Reading a nanobody interface against an archaeal AsnC/Lrp protein

An arginine at the end of a helix, with its long stem and flat, positively charged tip, is the most distinctive residue of this site. Around it lie several lysines, another arginine, a short loop and a strand. The target is an archaeal transcription regulator AsnC/Lrp ligand binding domain-containing protein, possibly just one domain of it.

Target sequence: MLFQICDTMNRVYVLVNVKRGTVKDVLKEISRLKGVSEVSIVSGRYDMFAKIEGESLPVITDTIINRIHKIVGVERTETLIALDLDITGEEGPAVRAF

Starting nanobody: QVQLQESGGGLVQPGGSLRLSCAASGSIESIYAMGWYRQPPGKQREWVATINSNGFPVYADSVKGRFAISRDNAKNTVYLQMNDLKPEDTAVYYCNAEDDGRDSWGQGTQVTVSS

Folding the sequences together gives this model.
């Protein structure tokens, strides 16, 4: 398969807390990672927000565990997996599957 | 092994513009991010801008709004458009490529901003 209609992207959001004084360094390192389509400094309980897109959820979770968690200054992450939800009349398929 | 070749450096007056190019060749299949660093005279190398394979750019504060990084994945080439150049931008500019946590570097191209 040499070409693909890329309409089945997984989207994962990662909330990140960092050590004081490391925000710019962590921002740079996250921005270099495969699949990262947004990284922002945010207010509230977390310091940063990152959006990661890719065709494979296991690959995205590997990036979080083996790259983001190993960045100097990263203290805590919370991962949110986007679900495909048809808002026009249904709950999400994953919510109804069990 | 990744080979990086910079071009586009030169002498320009303050307020002028230059466009740097960096072509990647060799074992390029796993390059995730490319970017630019610079080394001003007598100073340590400093980060300028990064762009990942998705086209997401990030800039150092000192160049934000004046420099624009872009990427042509078909040519494995990254560009740095430098506008409103200042004497402080004088440096050797190095192309960088990141491959699964490993960095490759070009030889550098001199940019001199002087009247």

All structures and outcomes here are computed predictions, with no affinity measurements behind them. Residues are numbered sequentially along each chain, not by an antibody scheme. Each trial is compared with the working design, the best so far. At first this is the starting nanobody, which has no reliable modelled position on the target.

Trial 1. Binder N52 lies in CDR2 and, without a reliable pose, has no assignable contacts. What does N52L, trading a polar amide for a hydrophobic side chain, do?

Result: The edit is expected to hurt and is dropped. The nanobody still has no settled position, so contacts cannot explain the loss.

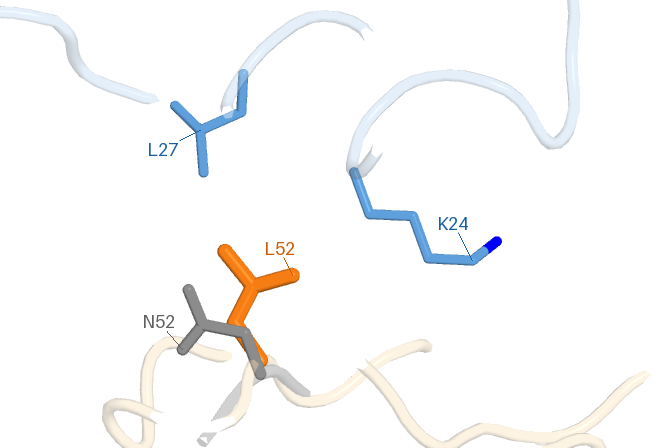
N52L near target K24 and L27, with the old binder overlaid on the new pose, the old side chain gray, the new one orange and target residues blue. These views use one predicted model apiece and draw its polar contacts as dashes; the discussion ignores those that don't recur across predictions.

Trial 2. A33W+V58H+N96R puts a larger side chain into each of the binder's three CDRs, at positions with no established partners. How does the added bulk fare?

Result: Together these edits are expected to hurt. Placement remains uncertain, and none of the three can be singled out.

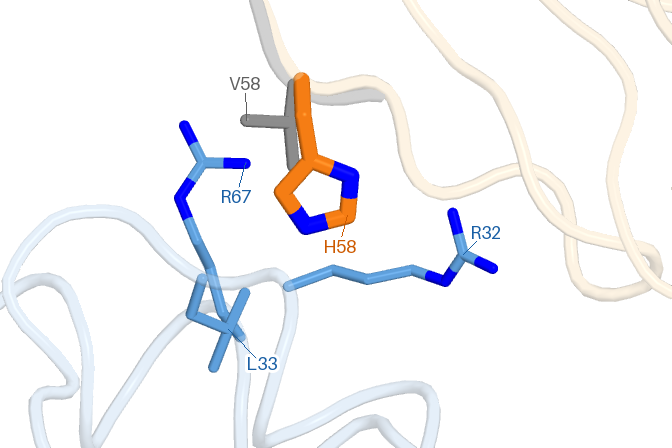
V58H near target R32, L33 and R67, with the old binder overlaid on the new pose.

Trial 3. Y32H+N52H+D103I brings histidines into CDR1 and CDR2 and replaces a CDR3 acid with a hydrophobic residue. The old residues again have no defined contacts. What follows?

Result: This set is also expected to hurt. No dependable interface emerges to suggest why.

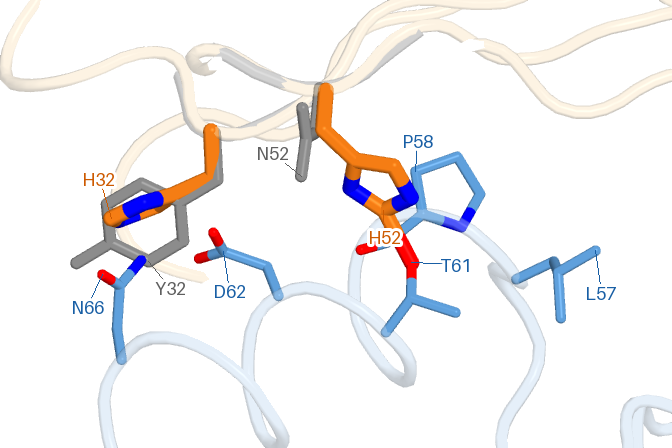
N52H and Y32H with target L57, P58, T61, D62 and N66, the old binder overlaid on the new pose.

Trial 4. N52V tries a compact, branched hydrophobic residue at the same unplaced CDR2 position. Does valine behave differently from leucine?

Result: Like leucine, it is expected to hurt, and the pose stays unresolved. Both single edits suggest that the asparagine's polarity is useful. The starting nanobody remains the working design.

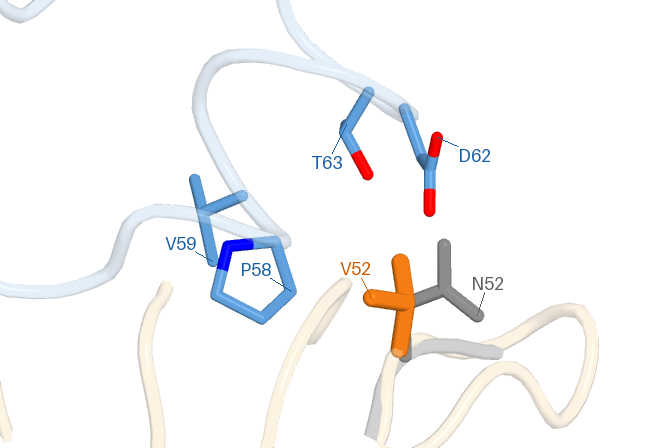
N52V near target P58, V59, D62 and T63, with the old binder overlaid on the new pose.

Trial 5. Binder F56, in CDR2, has no identifiable partner either. What happens when F56Y adds a hydroxyl to its ring?

Result: The edit is expected to help and enters the working design. The nanobody now takes a defined pose, in which Y56 rests against target S31, V36, S37 and E38 and hydrogen-bonds to the backbone of target V39. Tyrosine probably suits this strand because its ring covers the surface while its hydroxyl supplies a directional anchor.

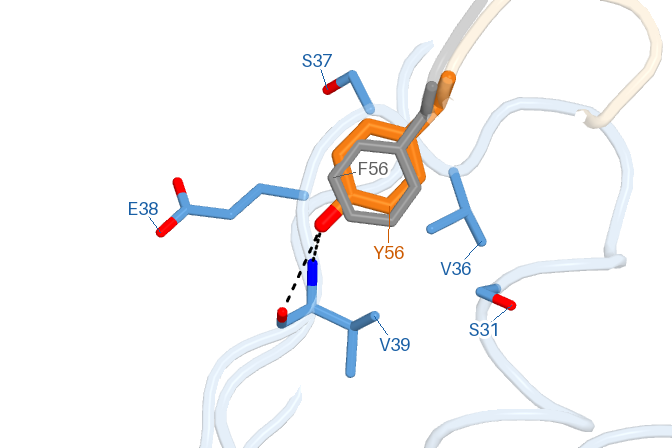
F56Y with target S31, V36, S37, E38 and V39.

Trial 6. In CDR3, binder E98 lies against target R32 and forms a salt bridge with target R67. What comes of E98D, which keeps the charge on a shorter side chain?

Result: Shortening the acid is expected to hurt, so E98 stays. D98 keeps both interactions and binder N96 gains a hydrogen bond to target R32, but binder Y32 loses its packing against target R67. In this background, that loss may outweigh the gain.

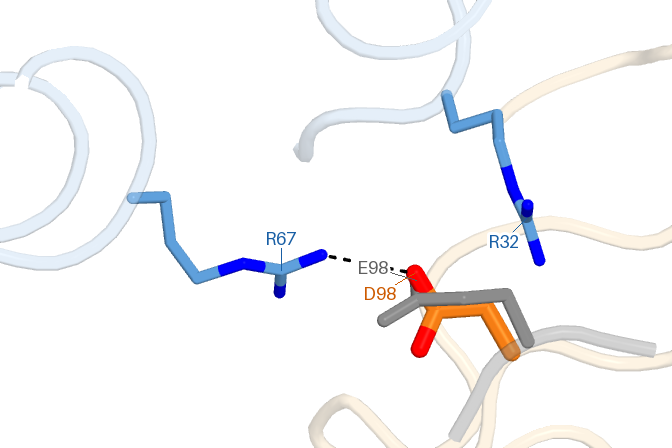
E98D with target R32 and R67.

Trial 7. Y56F+V58Y+D103K alters the binder's tyrosine on the target strand, a CDR2 valine touching target S31, and a CDR3 aspartate paired with target R32. How does the interface respond?

Result: The combination is expected to hurt badly, and the defined pose disappears. Removing the hydroxyl undoes trial 5, while lysine would put a positive charge beside an arginine. Either could contribute, as could the larger residue at binder position 58.

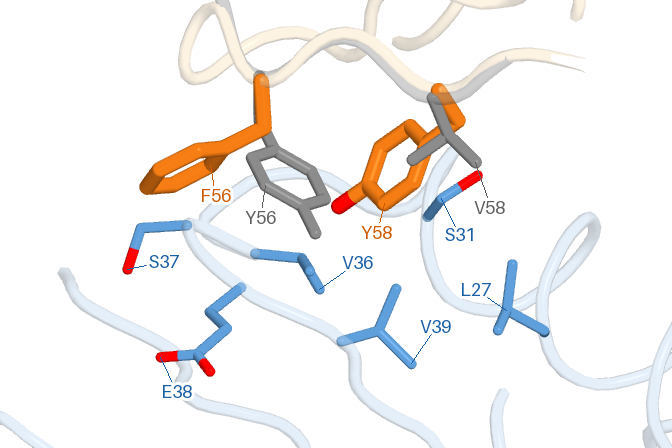
Y56F and V58Y overlaid on the earlier pose, with target L27, S31 and V36 through V39.

Trial 8. Binder A33 in CDR1 sits against target R32, S53 in CDR2 grazes target K34, and G101 in CDR3 just reaches target R67. What is the effect of A33M+S53G+G101A?

Result: These edits are expected to hurt greatly, leaving no reliable placement. Methionine may crowd target R32, and adding or removing glycine can change loop shape, but the effects cannot be separated.

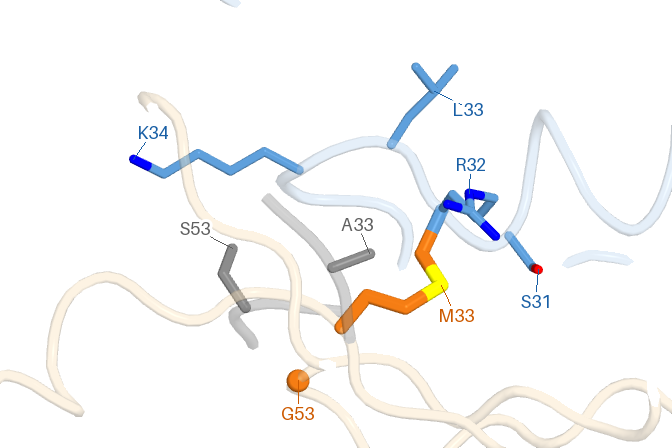
A33M and S53G with target S31, R32, L33 and K34.

Trial 9. Binder T50 in CDR2 contacts target R32, V58 contacts target S31, and N96 in CDR3 only brushes target R32. T50Y+V58L+N96E enlarges all three and adds a negative charge. Which way does it go?

Result: It is expected to hurt severely, and the complex becomes uncertain. An acid near arginine is attractive in principle, but there may be too little room for glutamate or for the tyrosine ring.

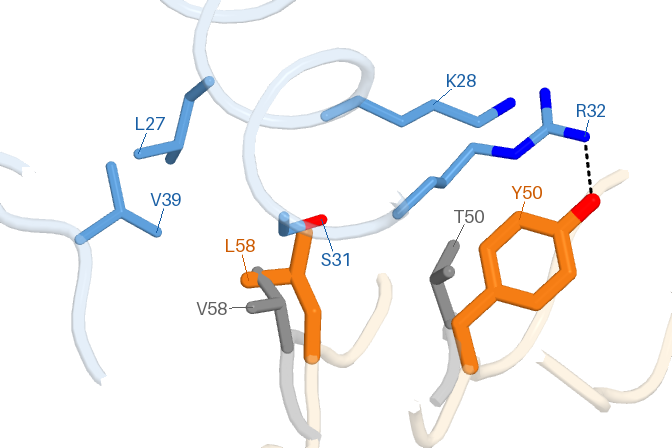
V58L and T50Y with target L27, K28, S31, R32 and V39.

Trial 10. Binder Y56 lies along the target strand and bonds to the backbone of target V39. What does Y56I, substituting a branched aliphatic side chain, do?

Result: Isoleucine is expected to hurt a great deal, with no trustworthy pose remaining. It has neither ring nor hydroxyl. Since phenylalanine also trails tyrosine, hydrophobicity alone seems insufficient here.

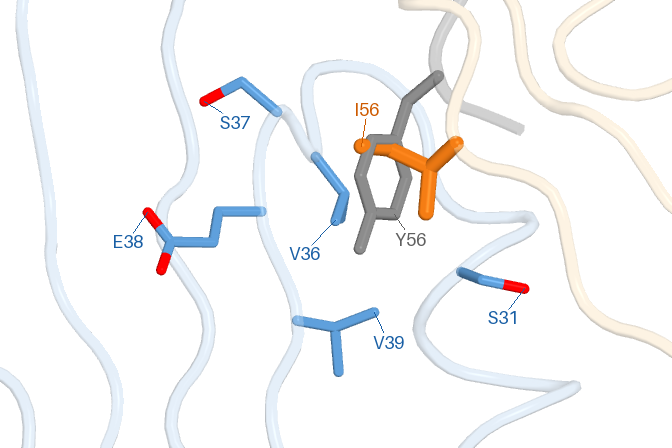
Y56I with target S31 and V36 through V39.

Trial 11. Binder A33 and E98 both touch target R32, E98 also pairs with target R67, and M34 in CDR1 has no consistent target contact. How does A33S+M34V+E98D fare?

Result: The trio is expected to hurt substantially, and the nanobody can no longer be placed with confidence. E98D is unfavorable alone in this working design, but the contacts do not explain the larger drop.

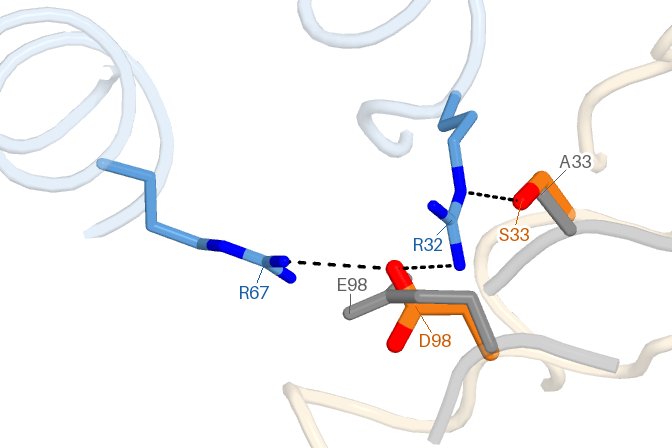
E98D and A33S with target R32 and R67.

Trial 12. Binder S53 makes only glancing contact with target K34. What happens when S53R puts a long, positive side chain there?

Result: This single edit is expected to hurt sharply, and the pose is lost. Repulsion from the lysine or simple crowding could be responsible. A position that touches little can still restrict what fits.

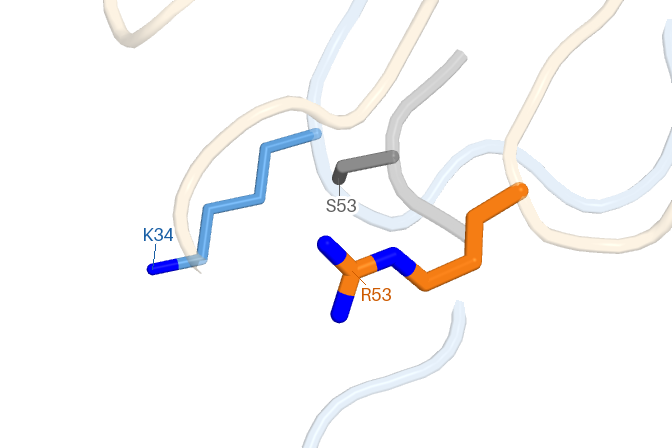
S53R with target K34.

Trial 13. Binder I31 in CDR1 has no lasting target contact, while A33 rests on target R32 and N96 skims it. What does I31L+A33S+N96D do?

Result: The set is expected to help greatly, and all three edits join the working design. D96 forms a salt bridge with target R32, S33 keeps the packing there, and L31 still has no steady partner. Binder Y32 loses contact with target R67. The new charge pair is a likely contributor, though it is not isolated. Aspartate may fit better than the glutamate of trial 9, or that trial's other edits may mask a benefit.

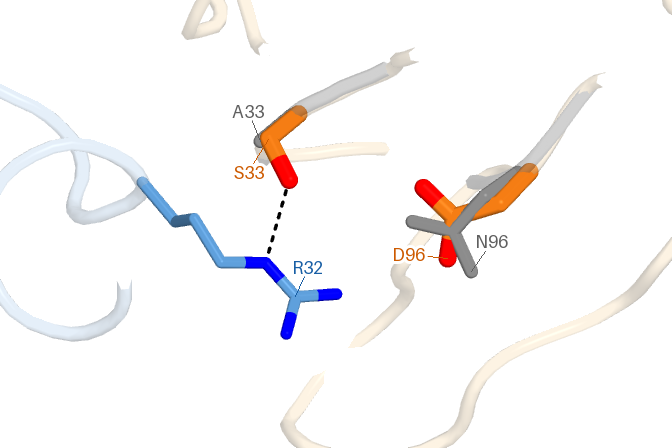
A33S and N96D with target R32.

Trial 14. Binder Y32 and M34 in CDR1 now both lack steady target contacts, while E98 still touches target R32 and pairs with target R67. How does Y32P+M34V+E98D compare?

Result: This time the edits are expected to help, and all are carried forward. D98 forms salt bridges with both arginines, and binder S33 hydrogen-bonds to the backbone of target R32. Framework Y37 and W47 gain packing against target K28 and K24, respectively. Target S31 loses its backbone hydrogen bond with binder N52 and its contact with binder Y56. Proline may reshape CDR1 and shift the fit. E98D appears in two earlier losing trials and M34V in one, so their effects may depend on their neighbors.

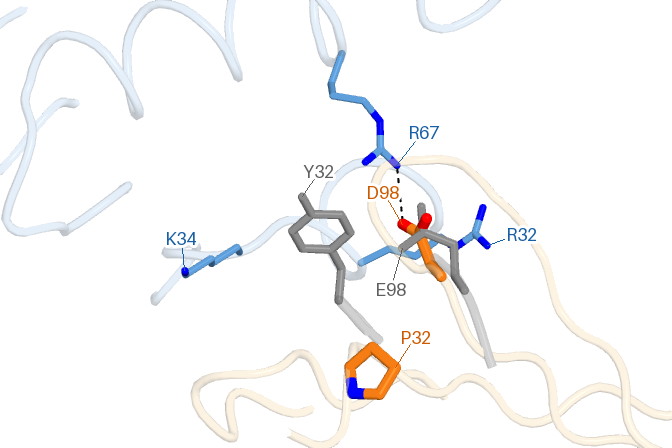
E98D and Y32P with target R32, K34 and R67.

Trial 15. Binder T50 hydrogen-bonds to target S31 and lies against it and target R32. Binder S53 and G101 lightly touch target K34 and R67, respectively. What follows from T50V+S53R+G101E?

Result: The edits are expected to hurt heavily, and no clear pose survives. Valine mimics threonine's shape but lacks its hydroxyl, which may matter. However, S53R is damaging alone in trial 12 and could account for much of the loss.

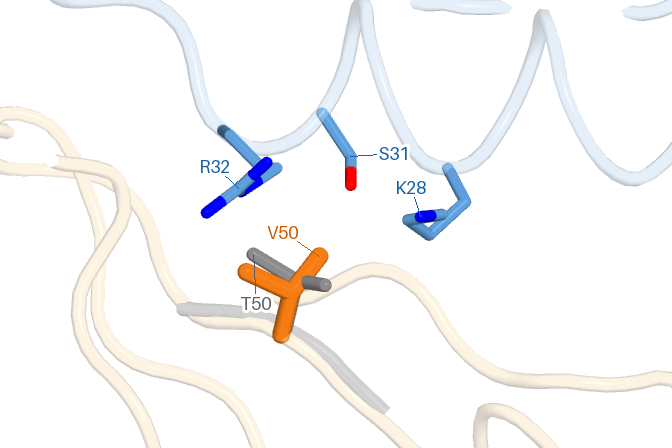
T50V overlaid on the earlier pose, with target K28, S31 and R32.

Trial 16. Binder N52 sits against target R32 and hydrogen-bonds to the backbone of target L33 and V36. How does N52D, similar in shape but negative, fare on this positively charged site?

Result: Aspartate is expected to hurt severely, leaving the placement uncertain. Asparagine's amide can donate hydrogen bonds to backbone carbonyls, whereas a carboxylate cannot. That ability probably matters more here than the site's overall charge.

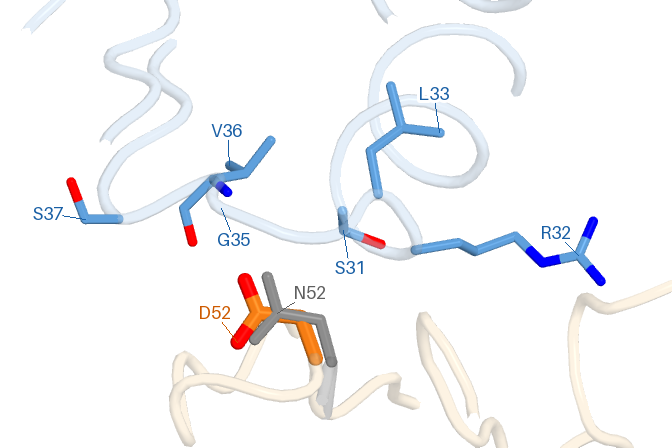
N52D overlaid on the earlier pose, with target residues including R32, L33 and V36.

Trial 17. Binder S33 touches target R32 and bonds to its backbone. N54 in CDR2 rests on target G35 and bonds to the backbone of target G35 and V36, and binder G101 grazes target R67. What does S33T+N54L+G101K do?

Result: Together they are expected to hurt greatly, with no dependable pose. Leucine cannot make side-chain hydrogen bonds, threonine's methyl may crowd target R32, and lysine may repel target R67. Their separate shares are unknown.

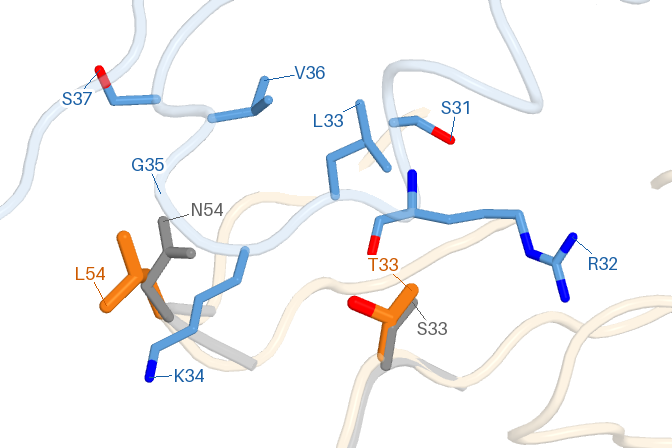
N54L and S33T overlaid on the earlier pose, with target S31 through S37.

The best design overall is that of trial 14, which carries I31L+Y32P+A33S+M34V+F56Y+N96D+E98D. It is predicted to bind far better than the start, through a confidently modelled interface.

Final nanobody: QVQLQESGGGLVQPGGSLRLSCAASGSIESLPSVGWYRQPPGKQREWVATINSNGYPVYADSVKGRFAISRDNAKNTVYLQMNDLKPEDTAVYYCDADDDGRDSWGQGTQVTVSS

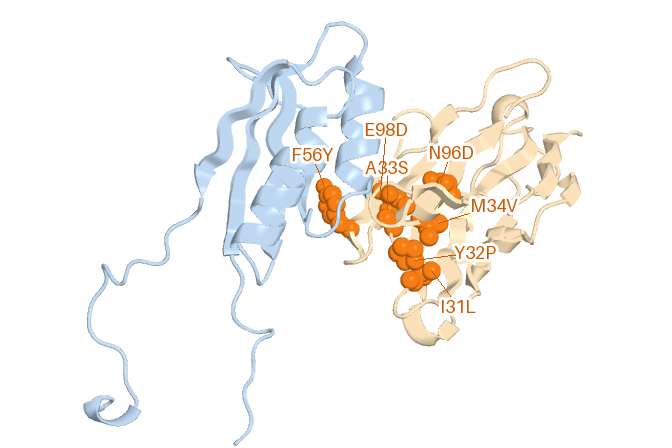
The final complex, with the target pale blue, the binder pale orange and side chains that differ from the start as orange spheres.

The predictions favor a binder that surrounds target R32 with short acids. Binder D96, D98 and D103 all form salt bridges with it, and D98 also reaches target R67, although aspartate at 98 is favored only alongside other edits. Small polar residues complete this region, with binder S33 bonding to the backbone of target R32 and binder T50 to target S31.

Along the target's loop and strand, the predictions favor neutral side chains that can hydrogen-bond to backbone: asparagines at binder positions 52 and 54, and tyrosine at 56. Single edits support N52 and Y56 most directly. Against the target helix, aromatic and hydrophobic binder residues Y37, W47 and V58 provide packing, though the two framework positions go untested.

The clearest things to avoid are an acid or aliphatic residue at binder position 52, arginine at 53, and loss of the tyrosine at 56. With less certainty, because those edits come in groups, the predictions also disfavor bulk at binder positions 33 and 50 and positive charge in CDR3 facing the target's arginines.